The target is the DUF952 domain-containing protein from Palleronia marisminoris.

Target sequence: MRIYKVFRAAEWAELERAGETAGSLDDQRDGFIHFSTKDQLGGTLAKHFQGEHGLILAAVETEGLHDRDLKWEAAANGKDYPHLYRPLSLDDVVWHHEIPREGVDTMGLGDE

Starting minibinder sequence: GLTAAQRVRRYRAQIEALRAILRPLRRQLRRLGKSGDDEAYEQHAELSRFSSRIRRRIRRLQALIAAQ

In silico complex, binder last:
Amino acid sequence: MRIYKVFRAAEWAELERAGETAGSLDDQRDGFIHFSTKDQLGGTLAKHFQGEHGLILAAVETEGLHDRDLKWEAAANGKDYPHLYRPLSLDDVVWHHEIPREGVDTMGLGDE
Amino acid sequence: GLTAAQRVRRYRAQIEALRAILRPLRRQLRRLGKSGDDEAYEQHAELSRFSSRIRRRIRRLQALIAAQ
Repeated sequence: MRIYKVFRAAEWAELERAGETAGSLDDQRDGFIHFSTKDQLGGTLAKHFQGEHGLILAAVETEGLHDRDLKWEAAANGKDYPHLYRPLSLDDVVWHHEIPREGVDTMGLGDE
Repeated sequence: GLTAAQRVRRYRAQIEALRAILRPLRRQLRRLGKSGDDEAYEQHAELSRFSSRIRRRIRRLQALIAAQ
């Protein structure tokens, strides 16, 4: 199964430099890295990244994340979101791309 | 030397061979990923790193195809 993380450009650059990341400042405050499924990306972008550009979408396969580290936990809307309770390694990332100005829906994510 | 078409054919064959290696690895990763013992956790981490190396090689081959 494929899950996704939205990075600000500086956050992605730091992951590339360091080889791993504890996530955004919000992730670090919460104690886990927030991910989204394909269907959750629109909501994530609208709620947390409204008006931001130059964002990087990173794809991760859940098979590479152990159940000890990856938890599916309910948010306020009652839906389960994937949460990673360890640093994300650059080696976990299957691919990354800048999100087009046209939006994430134009990226063809359903064929992965 | 090889033509561009011959190089692309060889790259695609290598990708298919690597995908054939990945398929059983993905099944093993799913099994190990659900096991609660420490040995399975470490085996999962090792296998995940191996799978990542294979995926990187596939991406390099895909880039070579695109460059033809």

Every structure and outcome described here is computed rather than measured.

Problem: Can you tell me whether R26→W + R55→K improves this binder's predicted affinity?

Solution: No, predicted affinity drops sharply. In the binder's first helix, R26 forms salt bridges with target E61 and E63, which tryptophan only grazes. In the second helix, K55 trades packing against target V94 for a bridge to E61. Losing the charge at 26 is a plausible cause, but the edits are not tested separately.

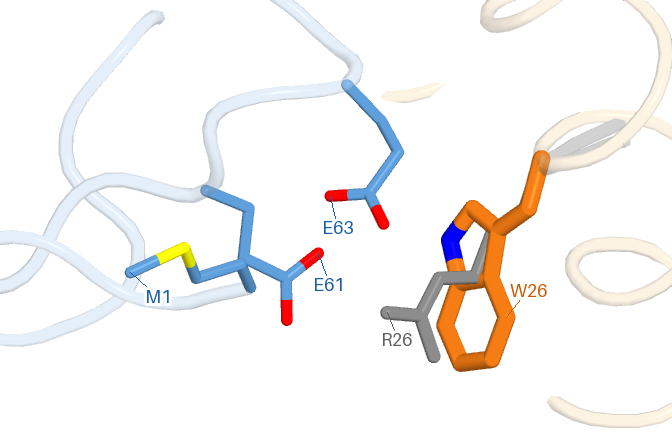
R26→W beside target M1, E61 and E63, with the old side chain gray, the new one orange and target residues blue. Throughout, dashed lines are the polar contacts of just the one model drawn; the description keeps to bonds found in a majority of the models.

Problem: Where does H44→F + R59→M land relative to the running best, still the starting design?

Solution: Below it, by prediction. Both edits lie in the second helix. F44 still rests against target G64, L65 and H66 but cannot make histidine's hydrogen bond to the E63 backbone. M59 exchanges a bond to the target's V94 backbone for contact with W95. Either lost bond could matter.

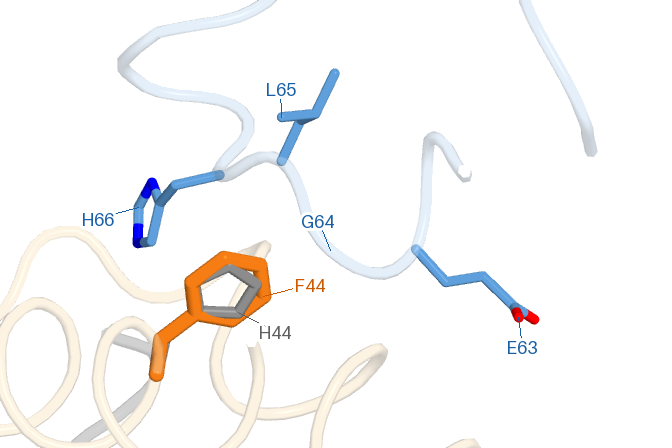
H44→F with target E63, G64, L65 and H66.

Problem: Should we expect L32→Q to bind worse than the running best?

Solution: Yes, it is predicted to bind worse. Position 32, late in the first helix, bonds to target H66 through its backbone with either residue. Elsewhere, binder R26 loses its bridge to target E61, while binder R55 gains one to target E63. Leucine may help hold the binder's own helices in place.

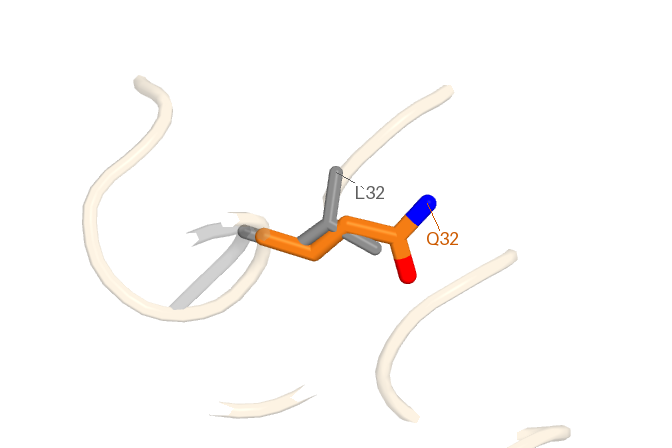
L32→Q, with no target residue near enough to draw.

Problem: Does K34→V improve the predicted affinity?

Solution: No, predicted affinity drops. At the end of the first helix, both lysine and valine merely brush target D67, so the contacts do not explain the loss. A positive charge may suit this acidic neighborhood, or branched valine may fit the helix end poorly.

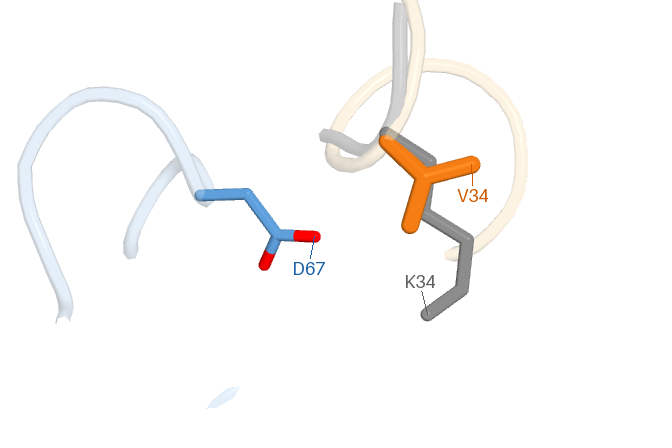
K34→V beside target D67.

Problem: Where does H44→Y + R56→E land relative to the running best?

Solution: Far below it, with no reliable predicted placement on the target. Before the edits, binder H44 nestles against target residues 63 to 66, and R56, also in the second helix, pairs with target D91. A larger ring could crowd the first site and a reversed charge could repel the second, but this candidate cannot separate them.

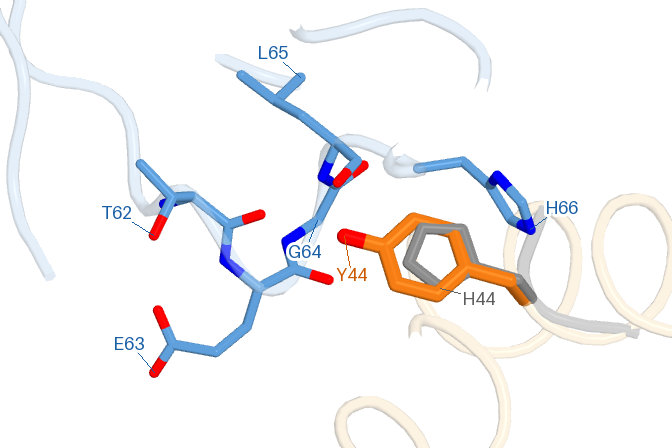
H44→Y, laid onto the earlier design's pose, with target T62, E63, G64, L65 and H66.

Problem: May I ask whether H44→Y alone is expected to bind worse than the running best?

Solution: Yes, far worse in the prediction, and again the binder's placement is uncertain. This edit therefore does great damage without R56→E. Histidine bonds to the target's E63 backbone while fitting against G64, L65 and H66, and tyrosine is probably too long to do the same.

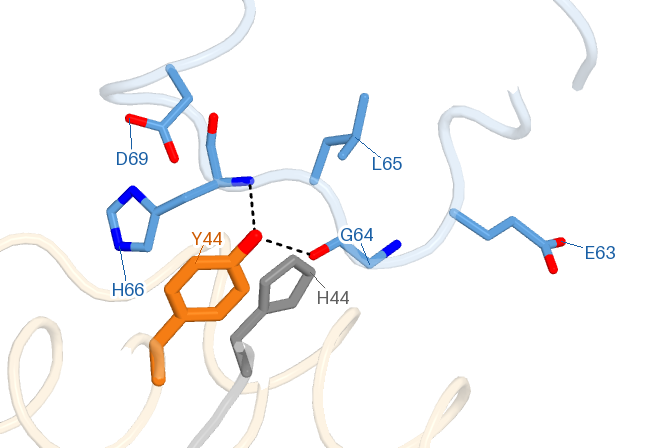
H44→Y with target E63, G64, L65, H66 and D69.

Problem: Could you tell me whether A45→R improves the predicted affinity?

Solution: Yes, predicted affinity improves, and this becomes the running best. Alanine at this second-helix position makes no lasting contact, whereas arginine reaches target R86. Both are positive, but arginines can stack their flat ends, which may offset the repulsion. Binder R55 also takes over from binder R26 in bridging to target E61, so the benefit could be partly indirect.

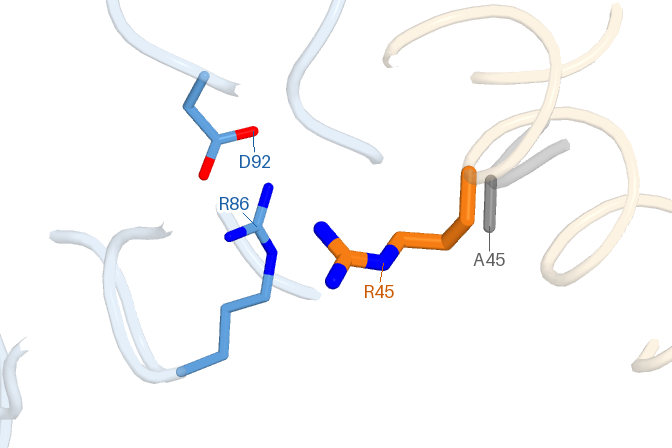
A45→R with target R86 and D92.

Problem: Where does Y41→F land relative to the running best, which now carries R45?

Solution: Far below it, by prediction. Y41, in the second helix, lies against target H66, R68 and D69 and hydrogen-bonds to D69. Phenylalanine keeps H66 and R68 but loses D69, and contacts from binder G33, R45 and R55 also lapse. Since only a hydroxyl is removed, its bond probably anchors this region.

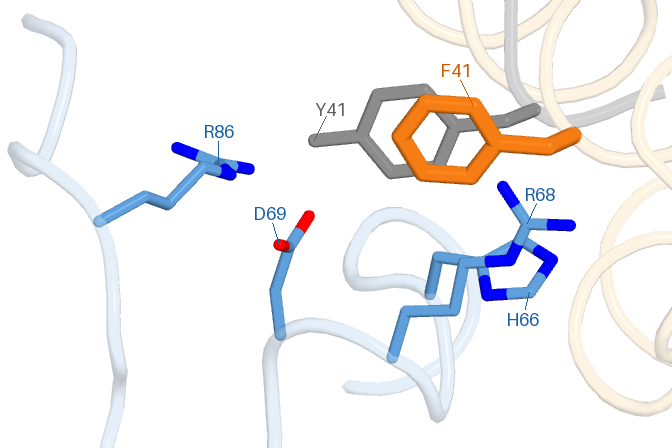
Y41→F with target H66, R68, D69 and R86.

Problem: Should we expect L32→S + D37→E to bind worse than the running best?

Solution: Yes, predicted binding is weaker. S32 retains the backbone bond to target H66, and loop position 37 hardly reaches target R68 with either acid. However, binder G33 loses its bond to target H66, and binder R55 its bridge to target E61. As with L32→Q, a structural role for leucine would fit, though D37→E may contribute.

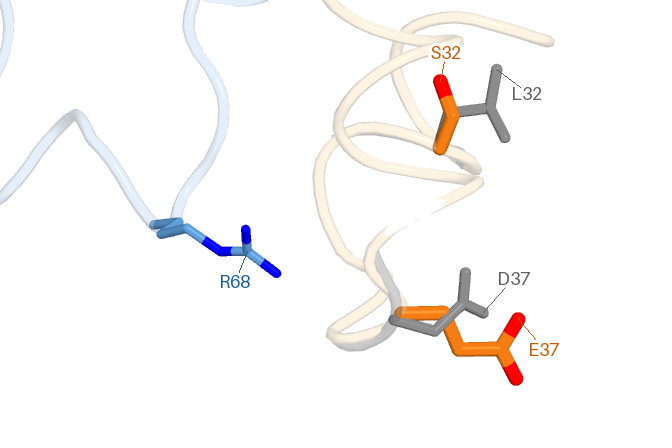
L32→S + D37→E with target R68.

Problem: Does D38→Q + H44→Y improve the predicted affinity?

Solution: No, predicted affinity falls steeply, and no trustworthy arrangement of the complex emerges. Glutamine removes the charge that binder D38 uses to pair with target R68. Yet tyrosine at 44 causes a similar collapse alone, so we learn little about position 38 here.

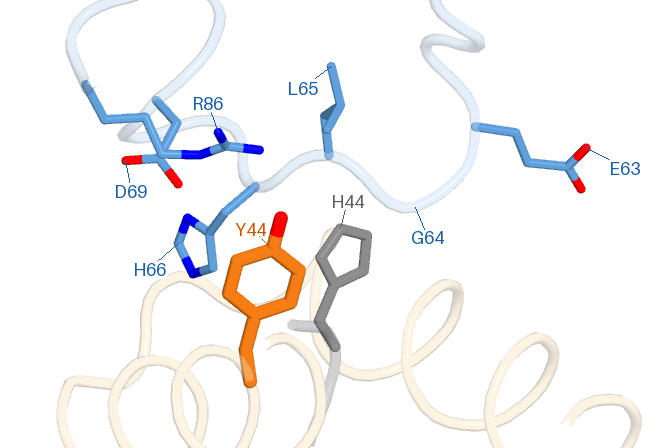
H44→Y with target E63, G64, L65, H66, D69 and R86.

Problem: Where does D38→A land relative to the running best?

Solution: It is predicted to land below. D38, early in the second helix, forms a salt bridge with target R68, while alanine has no consistent partner. The backbone of binder G36 also loses its bond to that arginine, suggesting that the bridge holds R68 where the binder's loop can reach it.

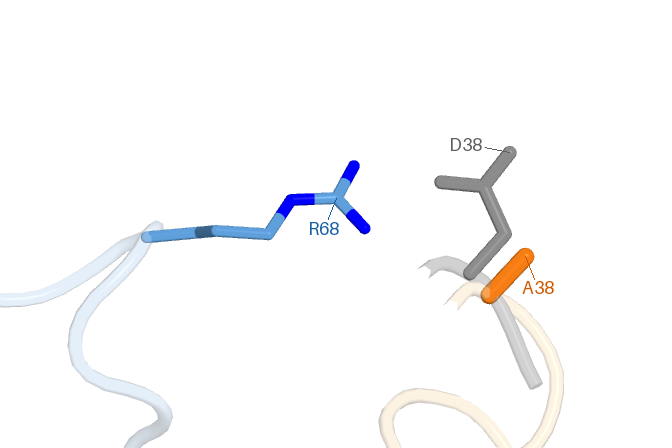
D38→A beside target R68.

Problem: May I ask whether S35→D is expected to bind worse than the running best?

Solution: No, it is predicted to bind better, and D35 joins R45 in the running best. This loop residue bonds to target H66 through its backbone both before and after, so the contacts leave the gain unexplained. Aspartate might stabilize the turn between the helices.

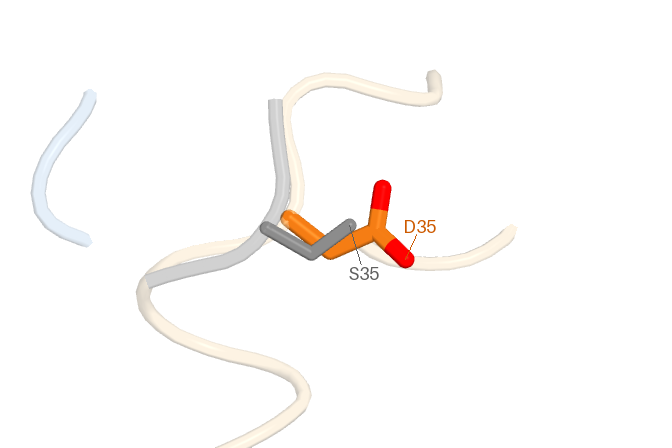
S35→D, with no target residue close enough to show.

Problem: Can you tell me whether S48→A + S52→N improves the predicted affinity?

Solution: Yes, predicted affinity improves, and both second-helix edits are carried forward. A48 gives up serine's hydrogen bond to the backbone of target G64 but stays in contact. N52 keeps the bond to the target's D91 backbone. Alanine favors helices, and asparagine's longer reach may improve the bond's geometry, but neither can claim the credit from this pair alone.

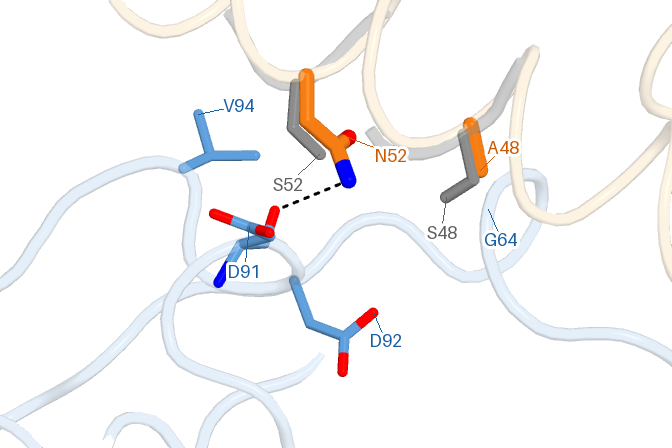
S48→A + S52→N with target G64, D91, D92 and V94.

Problem: Where does G33→V + H44→F land relative to the running best?

Solution: On par in the prediction, so neither edit is kept. V33, near the end of the first helix, preserves the backbone bonds to target H66 and D67 and adds packing against H66. Binder K34 gains a bridge to target D67. F44 again keeps its packing but loses the bond to target E63. Gains and losses may cancel, although neither edit is isolated.

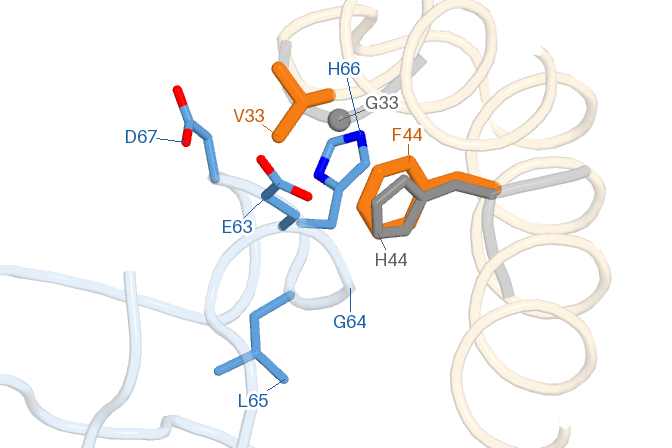
G33→V + H44→F with target E63, G64, L65, H66 and D67.

Problem: Should we expect R55→L to bind worse than the running best?

Solution: No, predicted binding is about the same, and R55 stays. Arginine bridges to target E61 and E63 but also sits near the target's positive R2. Leucine drops both attraction and repulsion while still touching target E61 and V94, so the charge seems to bring little net benefit.

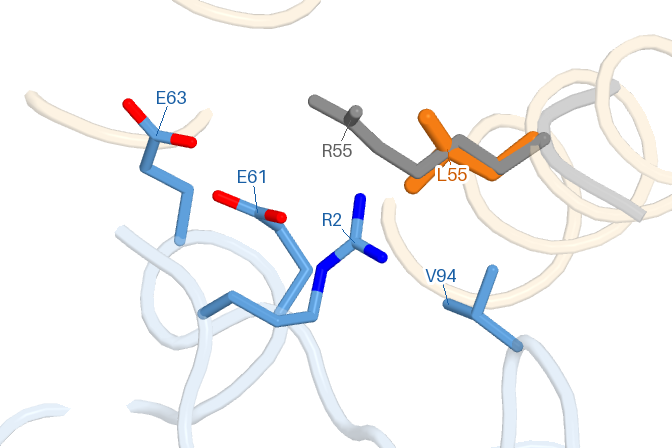
R55→L with target R2, E61, E63 and V94.

Problem: Does A48→S improve the predicted affinity?

Solution: No, predicted affinity is steady, and A48 remains. Serine restores the hydrogen bond to the target's G64 backbone to no apparent advantage. Because this undoes half of S48→A + S52→N without a clear cost, N52 is the likelier source of that earlier gain.

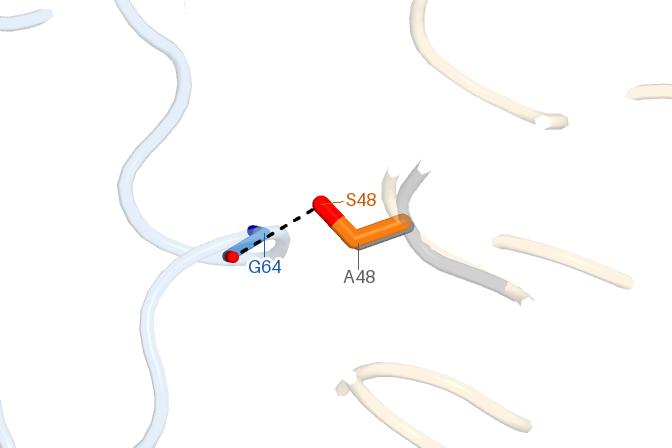
A48→S beside target G64.

Problem: Where does R55→Y land relative to the running best?

Solution: On par, by prediction, and the edit is not adopted. Like leucine, tyrosine lies against target E61 and V94 without arginine's salt bridges. Three quite different side chains thus fare alike, suggesting that the packing they share is enough here.

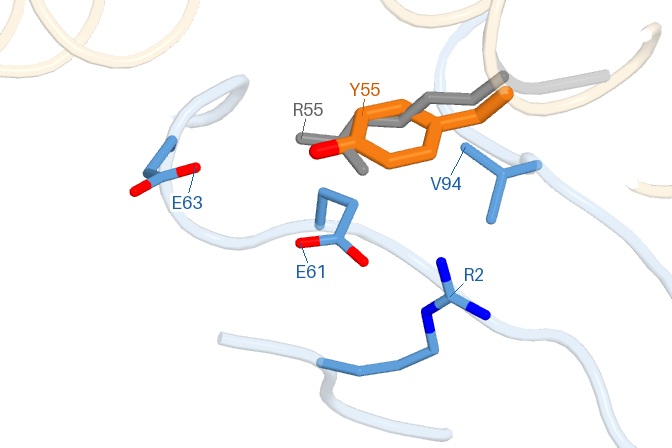
R55→Y with target R2, E61, E63 and V94.

Problem: May I ask whether R49→S is expected to bind worse than the running best?

Solution: No, it is expected to bind about equally, and R49 is retained. In the second helix, arginine leans on target D91, whereas serine hydrogen-bonds to it. Binder R56 also gains a salt bridge to that aspartate, which may compensate for the missing arginine.

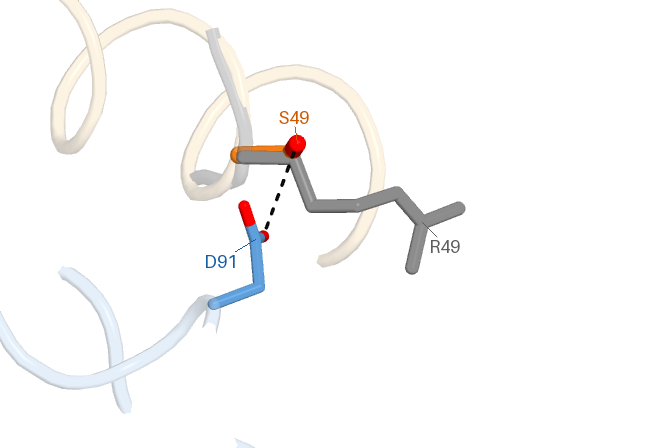
R49→S beside target D91.

Problem: Could you tell me whether A48→L improves the predicted affinity?

Solution: No, predicted affinity drops greatly. Alanine sits against target G64, but leucine meets L65 instead. Binder H44 shifts its hydrogen bond from the target's E63 backbone to that of G64, and binder R26 and L29 stop packing against target E63. The space apparently fits alanine or serine, while leucine pushes the interface out of alignment.

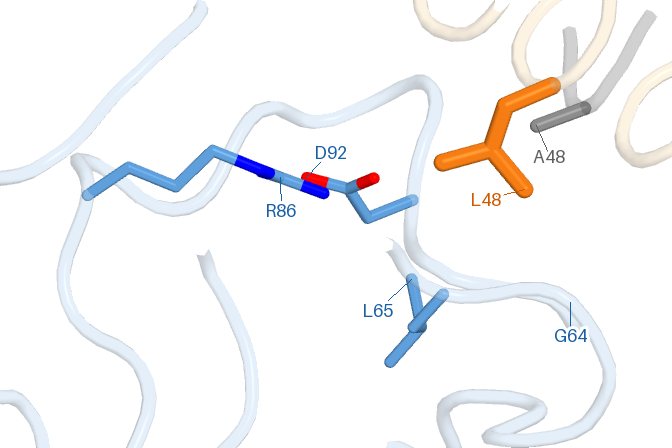
A48→L with target G64, L65, R86 and D92.

The best design overall carries S35→D + A45→R + S48→A + S52→N. It is predicted to bind far better than the starting design, and its interface is modelled with confidence.

Final sequence: GLTAAQRVRRYRAQIEALRAILRPLRRQLRRLGKDGDDEAYEQHRELARFSNRIRRRIRRLQALIAAQ

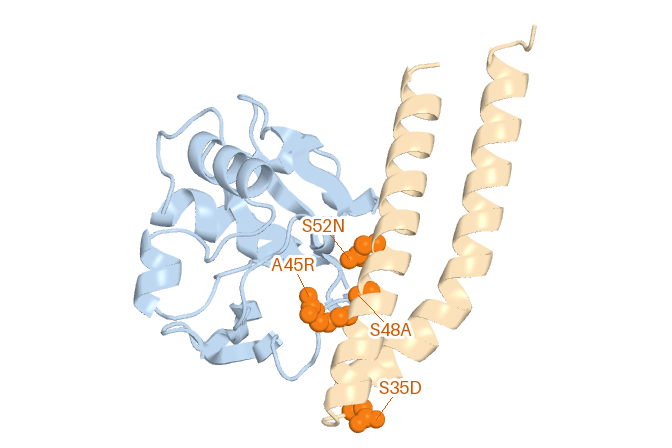
The whole final complex, with the target pale blue, the binder pale orange and the side chains that differ from the start as orange spheres.

What, then, does this target want? The predictions favor a binder that closely follows target residues E63 to D69. On the binder, that means tyrosine at 41, with its hydroxyl reaching target D69, aspartate at 38 to pair with target R68, and histidine at 44 to pack and bond against the target's backbone. Position 48 does best small, as alanine or serine. Binder R26 and L29 meet target E63, while backbone groups around the binder's turn hold target H66, D67 and R68. In that region, binder L32, K34 and D35 are favored, possibly for their effect on its shape.

Along the second helix, the predictions favor arginine at 45, although its contact with target R86 is not a clear feature of the final complex, and probably asparagine at 52, facing the target's D91 backbone. Binder positions 49 and 55 tolerate the single replacements tried. The edits most clearly to avoid are tyrosine at 44, phenylalanine at 41 and leucine at 48, along with the pair R26→W + R55→K. Alanine at 38, glutamine at 32 and valine at 34 carry smaller but clear predicted costs.